A minibinder against troponin C

A lone tyrosine stands among the methionines, leucines and acidic side chains of the binding site on troponin C, isoform 2, from Pancrustacea. The binder facing it is a helical protein of 78 residues. Every structure and binding outcome described here is a computed prediction, with no affinity measurement behind it.

Target sequence: MFDQKKTGSIEVNKVAAILNTMGQQFDDDELKTLCDSKAKDGKLDFNSFLSVASSFLEEEDDEAMQQELKEAFRLYDKEGNGYITTQVLKEILKALDDKLTPDDLDCIVEEVDTDGSGTLDFDEFMEMMTG

Starting binder: SSKEKAGQILLEIKQKLIDGDYDKDEIEKLFKEIMKDDKKLSVKDKMQVHFLITRVETGGSLKYILKFLFKLMKRINQ

This is the structural model for those sequences.
Amino acid sequence: MFDQKKTGSIEVNKVAAILNTMGQQFDDDELKTLCDSKAKDGKLDFNSFLSVASSFLEEEDDEAMQQELKEAFRLYDKEGNGYITTQVLKEILKALDDKLTPDDLDCIVEEVDTDGSGTLDFDEFMEMMTG
Amino acid sequence: SSKEKAGQILLEIKQKLIDGDYDKDEIEKLFKEIMKDDKKLSVKDKMQVHFLITRVETGGSLKYILKFLFKLMKRINQ
């Protein structure tokens, strides 16, 4: 129970690794200066990490993001119909939170299924995920 | 607060993914803890959590897993 890394903070030296893995380019000295300005004992809390990372994140690559979401959509639409059903959506939500009642699931699904079709095509899925 | 707790869990997930020292079931458990502690997550947030769990489990691109995780962190901070 002495794992201090579970206190909800991240070491400053890991911020560069996160940005590099996300494909962001940055000036090492600029990053260090900003991190040092917000760090406590060499660590950033959640809000400080968000502030620092937001300063260096480039605009999203929409095409690459769409390809990732398209791959995920295919996992949900295993039959290749071009849509996922609201029943599949309910199964996903129930798996994440088993306290959702059928009425809760119906309400959530109605909010997503704006045209009442009982299905969610890729464009609707994309809008839900990127919003 | 539950918002602050969710942020702490998300930072832990990000750190584990970068370090590469994690069990896929452990990552799923941490994501599900966010669901239990924050009853005000939107449908979009819940679907994003499921997407992230699925991509970690299926060996998705770490680059985009981290980008989507960051988008979730920003929404929860609002």
């Amino acid at each position: 129970m002495f794992d201090q890394k579970k206190t909800g903070s991240i070491e400053v030296n890991k911020v560069a690794a996160i940005l590099n893995t996300m494909g962001q380019q940055f000036d090492d000295d600029e990053l260090k200066t900003l991190c040092d300005s917000k760090a406590k004992d060499g660590k950033l809390d959640f809000n400080s990490f968000l502030s620092v990372a937001s300063s260096f994140l480039e605009e999203e690559d929409d095409e690459a993001m769409q390809q990732e979401l398209k791959e995920a959509f295919r996992l949900y639409d295993k039959e290749g119909n071009g849509y996922i059903t609201t029943q599949v959506l309910k199964e996903i939500l129930k798996a994440l939170d088993d306290k959702l009642t059928p009425d809760d699931l119906d309400c959530i699904v109605e909010e997503v299924d704006t045209d009442g079709s009982g299905t969610l095509d890729f464009d609707e899925f994309m809008e839900m995920m990127t919003g | 607060s539950s918002k602050e707790k969710a942020g702490q869990i998300l930072l832990e997930i990000k750190q584990k993914l970068i370090d590469g020292d994690y069990d896929k079931d452990e990552i799923e458990k941490l994501f599900k803890e966010i669901m239990k502690d924050d009853k005000k997550l939107s449908v979009k947030d819940k679907m994003q959590v499921h997407f992230l769990i699925t991509r970690v489990e299926t060996g998705g691109s770490l680059k985009y897993i981290l980008k989507f995780l960051f988008k979730l962190m920003k929404r929860i901070n609002q």

Each round makes replacements in the baseline, the best design so far. Replacements always refer to the binder, and three-letter names refer to the target unless marked as the binder's.

Round 1 changes aspartate 19 to glutamate in the binder's first helix and phenylalanine 68 to leucine in its fourth. The aspartate forms a salt bridge with Lys14, and the ring lies against Met65 and Leu69. By the model, the variant is less likely to bind, and the baseline stays. No reliable arrangement of the complex emerges, so a disturbed salt bridge and a loss of hydrophobic bulk remain only possible explanations.

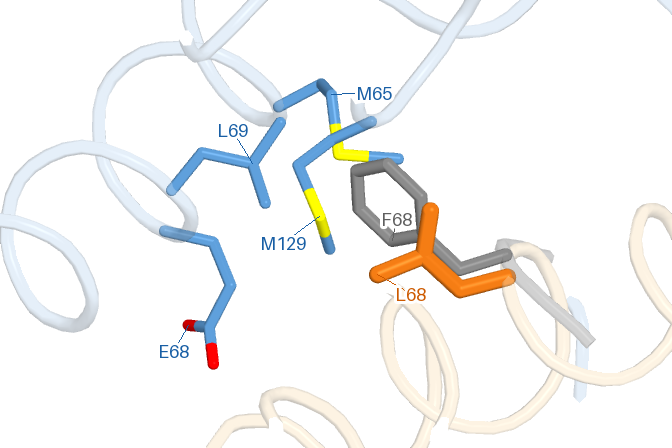
Phenylalanine 68 to leucine near Met65, Leu69 and Met129, with the old side chain gray, the new one orange and target residues blue. Only one of the repeated predictions is pictured each time, with dashes for its possible hydrogen bonds; only those that persist from model to model count as bonds in the text.

Round 2 changes valine 49 to leucine and isoleucine 53 to valine, both third-helix residues that only graze Leu96. The pair is predicted to diminish binding and is dropped. The binder again cannot be placed with confidence, and the faint original contacts do not explain the loss.

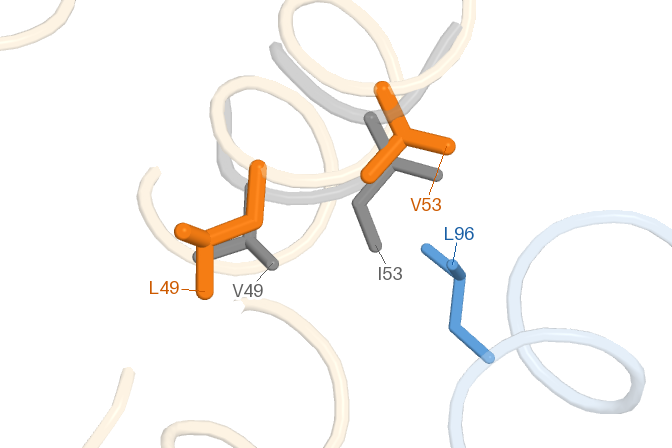
Valine 49 to leucine and isoleucine 53 to valine beside Leu96.

Round 3 changes phenylalanine 70 to tyrosine. This fourth-helix ring sits in a pocket of Met22, Phe49, Leu50, Ala53, Ser54 and Leu57. Predicted binding is about the same, so phenylalanine stays. Tyrosine loses Phe49 and Ser54 but holds the rest, suggesting that the pocket tolerates a hydroxyl without rewarding it.

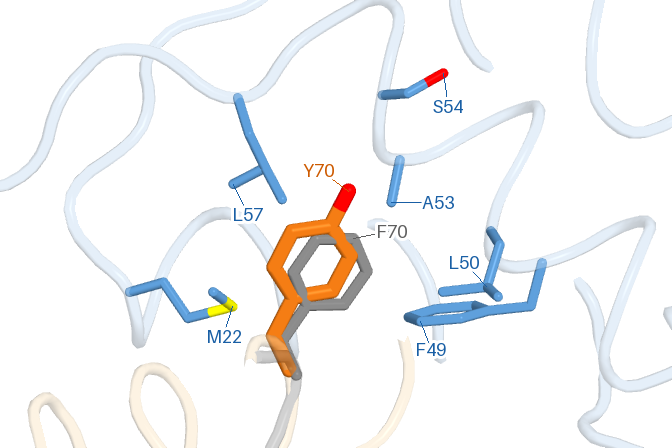
Phenylalanine 70 to tyrosine among Met22, Phe49, Leu50, Ala53, Ser54 and Leu57.

Round 4 changes glutamine 8 to lysine, beside Gly8, and lysine 46 to arginine, where the third helix meets Leu93. The replacements are predicted to boost binding, and both enter the baseline. The old contacts persist, while the lysine also reaches Thr7 and the arginine forms a salt bridge with Asp97. That charge pair is a plausible cause, though the arginine is not tested alone.

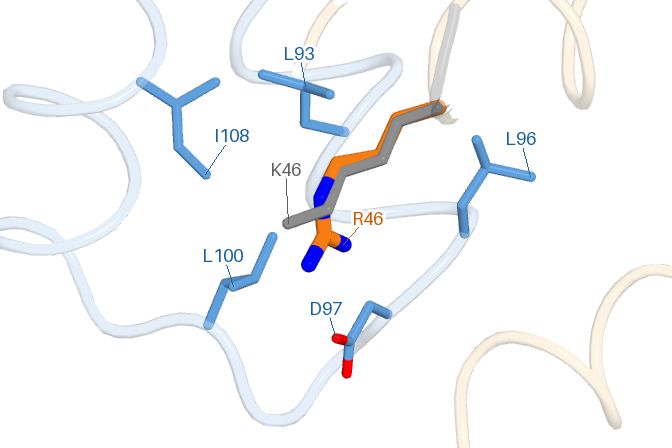
Lysine 46 to arginine near Leu93, Asp97 and Ile108.

Round 5 changes glutamine 48 to leucine in the third helix. The glutamine rests on Met129 and hydrogen-bonds to its backbone. The model finds the new design more likely to bind, and it becomes the baseline. Leucine keeps the packing without the bond, and the binder's Arg75 now bonds to the backbone of Met128 and Met129. A nonpolar neighbor probably suits the methionine, especially when another donor satisfies the backbone.

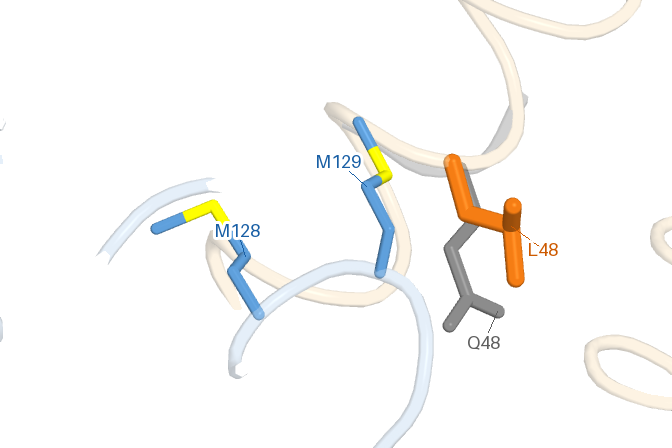
Glutamine 48 to leucine beside Met128 and Met129.

Round 6 changes glycine 7 to glutamate, at a first-helix position that scarcely reaches Phe46. This is predicted to boost binding and is kept. The glutamate and the binder's Leu10 now both lie against Phe46, although its Leu11 loses some contacts. The gain may come from covering the ring with the side chain's carbons, or from steadying a helix that glycine leaves flexible.

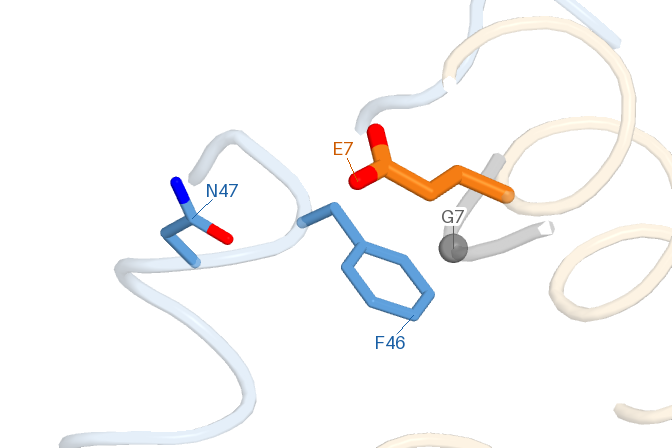
Glycine 7 to glutamate beside Phe46 and Asn47.

Round 7 changes phenylalanine 68 to glycine and phenylalanine 70 to tyrosine. The first ring touches Met65, Leu69 and Met129, and the second fills the pocket around Leu50. The variant is far less likely to bind, by the model, and is discarded. Glycine only brushes Met65, while tyrosine sits as it does in round 3. Since tyrosine alone makes little difference there, the missing ring at 68 is the likelier cause.

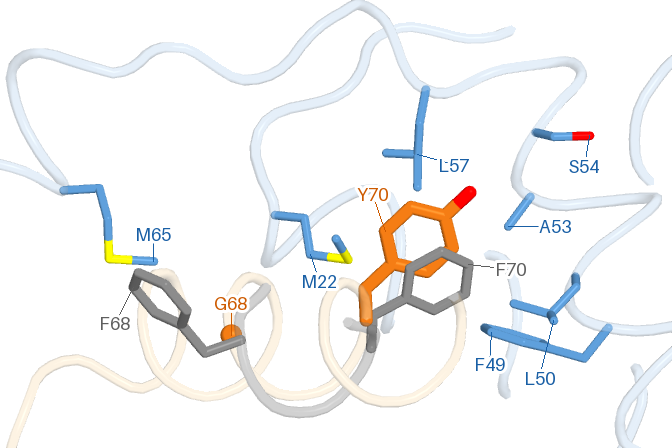
Phenylalanine 68 to glycine and phenylalanine 70 to tyrosine, with Met22, Leu50, Leu57 and Met65.

Round 8 changes lysine 67 to leucine, where the fourth helix leans on Met22. Predicted binding holds level, and the lysine stays. Leucine touches the same methionine, so the lysine's carbon chain probably already supplies what this contact needs.

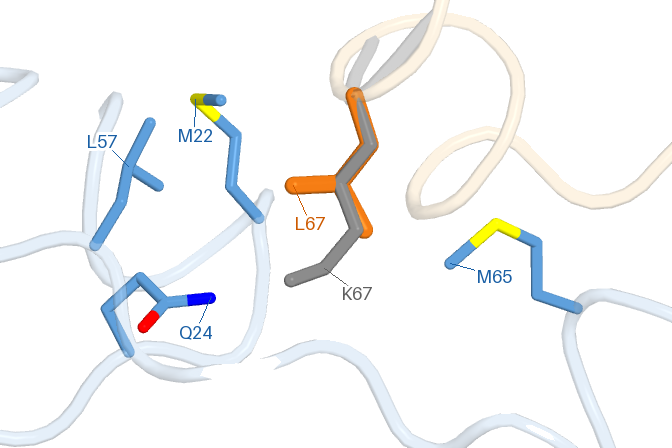
Lysine 67 to leucine near Met22, Gln24, Leu57 and Met65.

Round 9 changes lysine 63 to glutamine, also against Met22, and phenylalanine 68 to isoleucine, against Met65, Leu69 and Met129. Together they are predicted to diminish binding sharply, and neither is kept. The model gives no dependable placement from which to read contacts. Every variant lacking the ring at 68 fares worse, which suggests that smaller side chains cannot stand in for it, although each carries a second replacement.

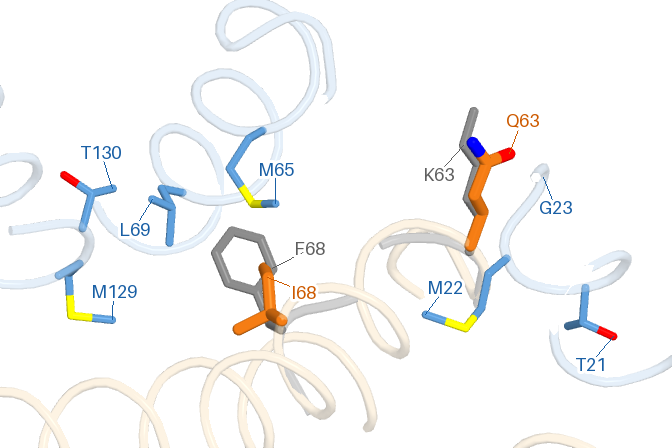
Lysine 63 to glutamine and phenylalanine 68 to isoleucine, with Met22, Met65, Leu69 and Met129.

Round 10 changes lysine 14 to leucine in the first helix and lysine 44 to arginine in the third. The former touches Ile10 and Ile18, the latter Met128. By the model, this design is more likely to bind, and both replacements carry forward. Leucine adds Phe49 to its neighbors, and arginine adds a hydrogen bond to the backbone of Gly131. Either a better match to the nonpolar patch or the new hold on the target's chain end could account for the gain.

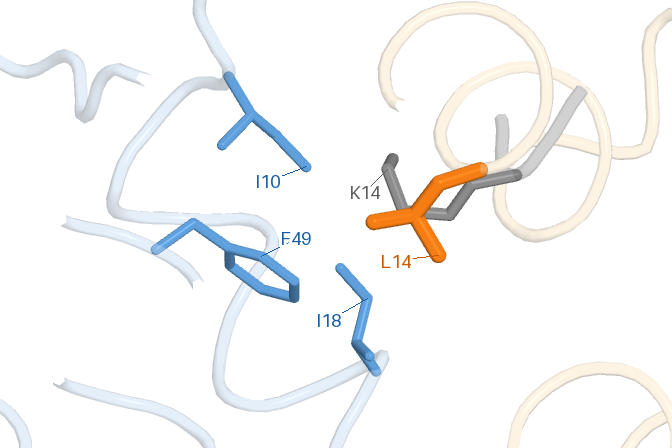
Lysine 14 to leucine among Ile10, Ile18 and Phe49.

Round 11 changes tyrosine 64 to asparagine and phenylalanine 70 to glutamine, both in the fourth helix. The tyrosine bonds to Asp62 and lies along Ala64, Met65 and Glu68, while the phenylalanine occupies its pocket. The model makes this variant far less likely to bind, and the baseline stands. Asparagine touches and bonds to Glu68 alone, and glutamine retains only Leu57. Small polar groups probably leave hydrophobic surface uncovered, but their shares of the loss cannot be separated.

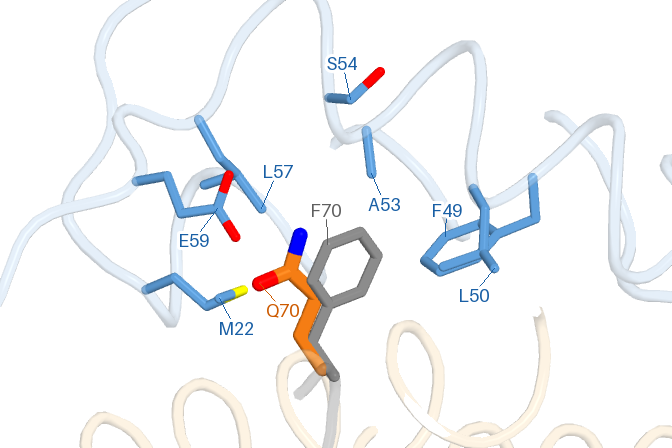
Phenylalanine 70 to glutamine, with Met22, Phe49, Leu50, Ala53 and Leu57.

Round 12 changes phenylalanine 51 to tyrosine, where the third helix meets Glu68, Leu69, Ala72 and Met129. The design is about as likely to bind, by the model, and is not adopted. Tyrosine gains a hydrogen bond to Glu68 but loses Leu69, and these effects may cancel.

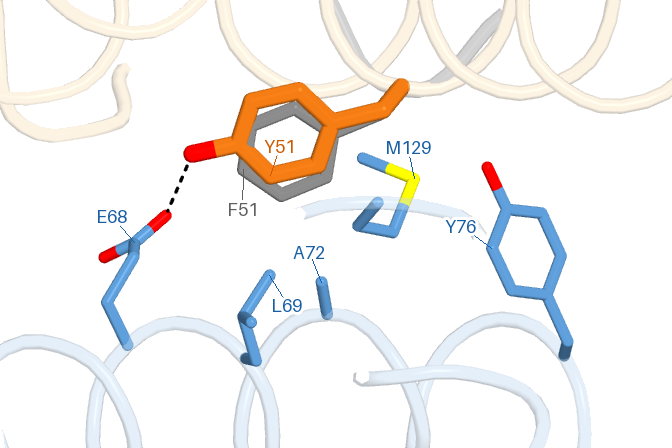
Phenylalanine 51 to tyrosine among Glu68, Leu69, Ala72 and Met129.

Round 13 changes glutamine 15 to asparagine, histidine 50 to alanine and lysine 74 to methionine. The glutamine bonds to the backbone of Ser9 and touches Ile10. The histidine bonds to Tyr76 and lies against it, Ile92 and Leu96, while the lysine skims Leu50, Ser54 and Glu59. The set is predicted to boost binding and becomes the baseline.

Asparagine keeps the Ser9 bond and adds one to the target's Lys14, and methionine settles on Leu50. Alanine gives up the histidine's packing, but its backbone and the binder's Thr54 both bond to Tyr76. The small side chain may let the third helix sit closer, though this round cannot apportion credit.

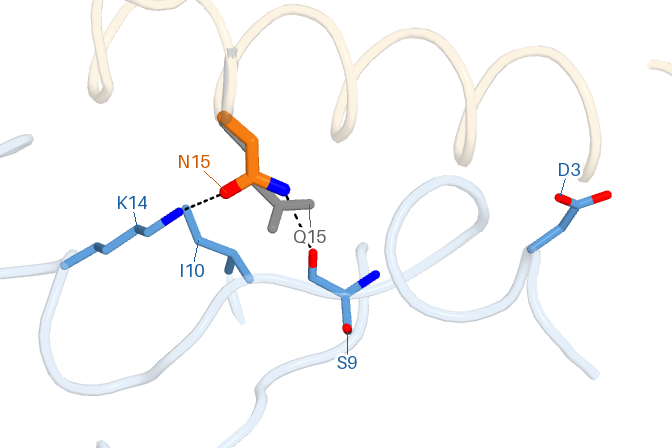
Glutamine 15 to asparagine near Ser9, Ile10 and Lys14.

Round 14 returns methionine 74 to lysine, at the fourth helix's contact with Leu50. Predicted binding is essentially unchanged, and methionine stays. Lysine hardly reaches Leu50 or Ser54, so this packing seems dispensable, and the preceding gain more likely comes from position 15, position 50 or both.

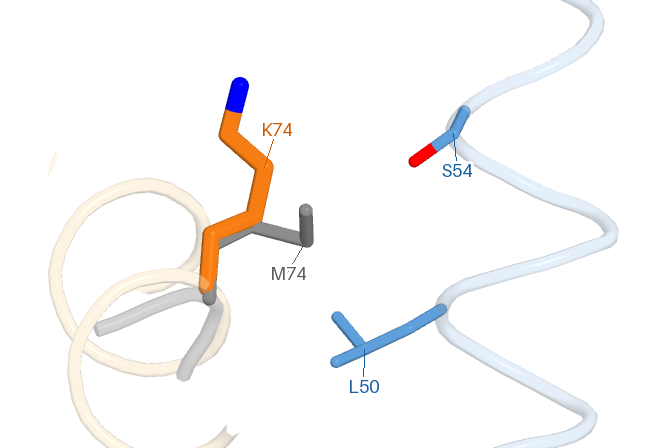
Methionine 74 to lysine beside Leu50 and Ser54.

Round 15 changes lysine 8 to leucine, where the first helix touches Gly8. The model sees no real difference in binding, so lysine remains. Leucine meets Thr7 and Gly8. The positive charge appears unnecessary, which fits the arginine being the useful part of round 4.

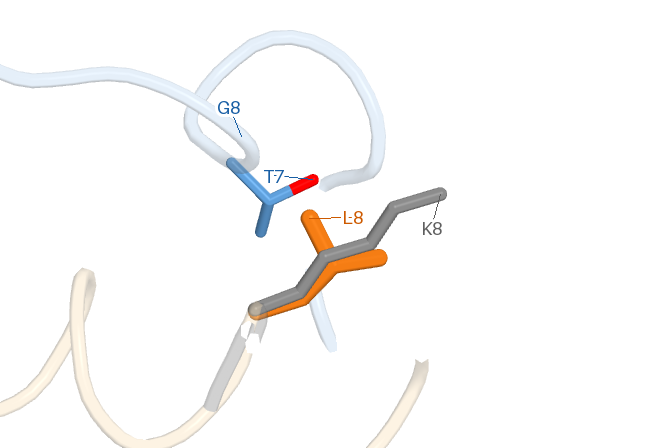
Lysine 8 to leucine beside Thr7 and Gly8.

Round 16 changes glutamate 12 to aspartate, at a first-helix position in marginal contact with Lys6. Predicted binding stays much the same, and the baseline is retained. The shorter aspartate has no lasting contact with the target, suggesting that this position contributes little.

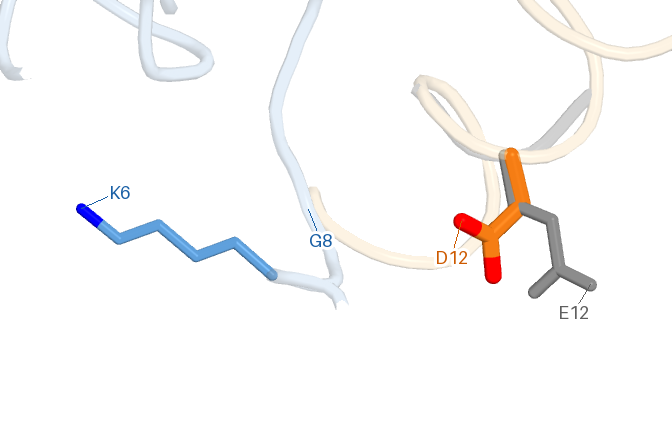
Glutamate 12 to aspartate near Lys6 and Gly8.

The best design is the baseline from round 13, which also carries the replacements of rounds 4, 5, 6 and 10. By the model, it is far more likely to bind than the start, and its interface is predicted with confidence.

Final binder: SSKEKAEKILLEILNKLIDGDYDKDEIEKLFKEIMKDDKKLSVRDRMLVAFLITRVETGGSLKYILKFLFKLMMRINQ

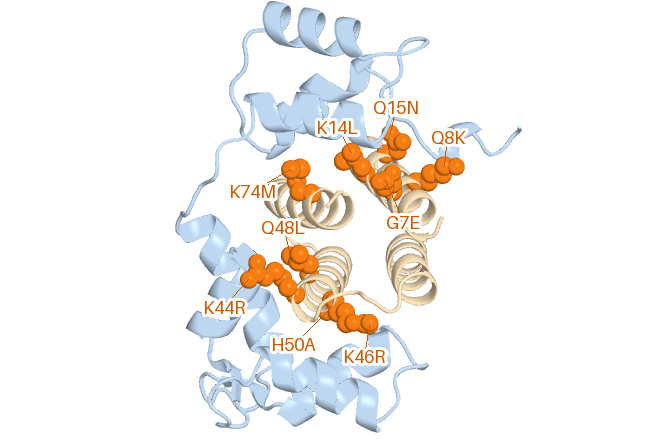
The final complex, with the target pale blue, the binder pale orange and side chains that differ from the start as orange spheres.

Against this target, the predictions favor a broad hydrophobic face built around aromatic rings at binder positions 51, 64, 68 and 70, with tyrosine tolerated at 51 and 70. They favor leucine at 48 against Met129, and glutamate over glycine at 7 to cover Phe46. Other preferences rest on combined replacements: leucine at 14 for the nonpolar patch, alanine at 50 beside Tyr76, and polar anchors from asparagine at 15 and arginines at 44 and 46. Positions 8, 12, 67 and 74 accept the alternatives tried. The predictions argue against the paired changes at 49 and 53, and most strongly against designs that trade the fourth helix's rings for smaller aliphatic or polar side chains, or for glycine.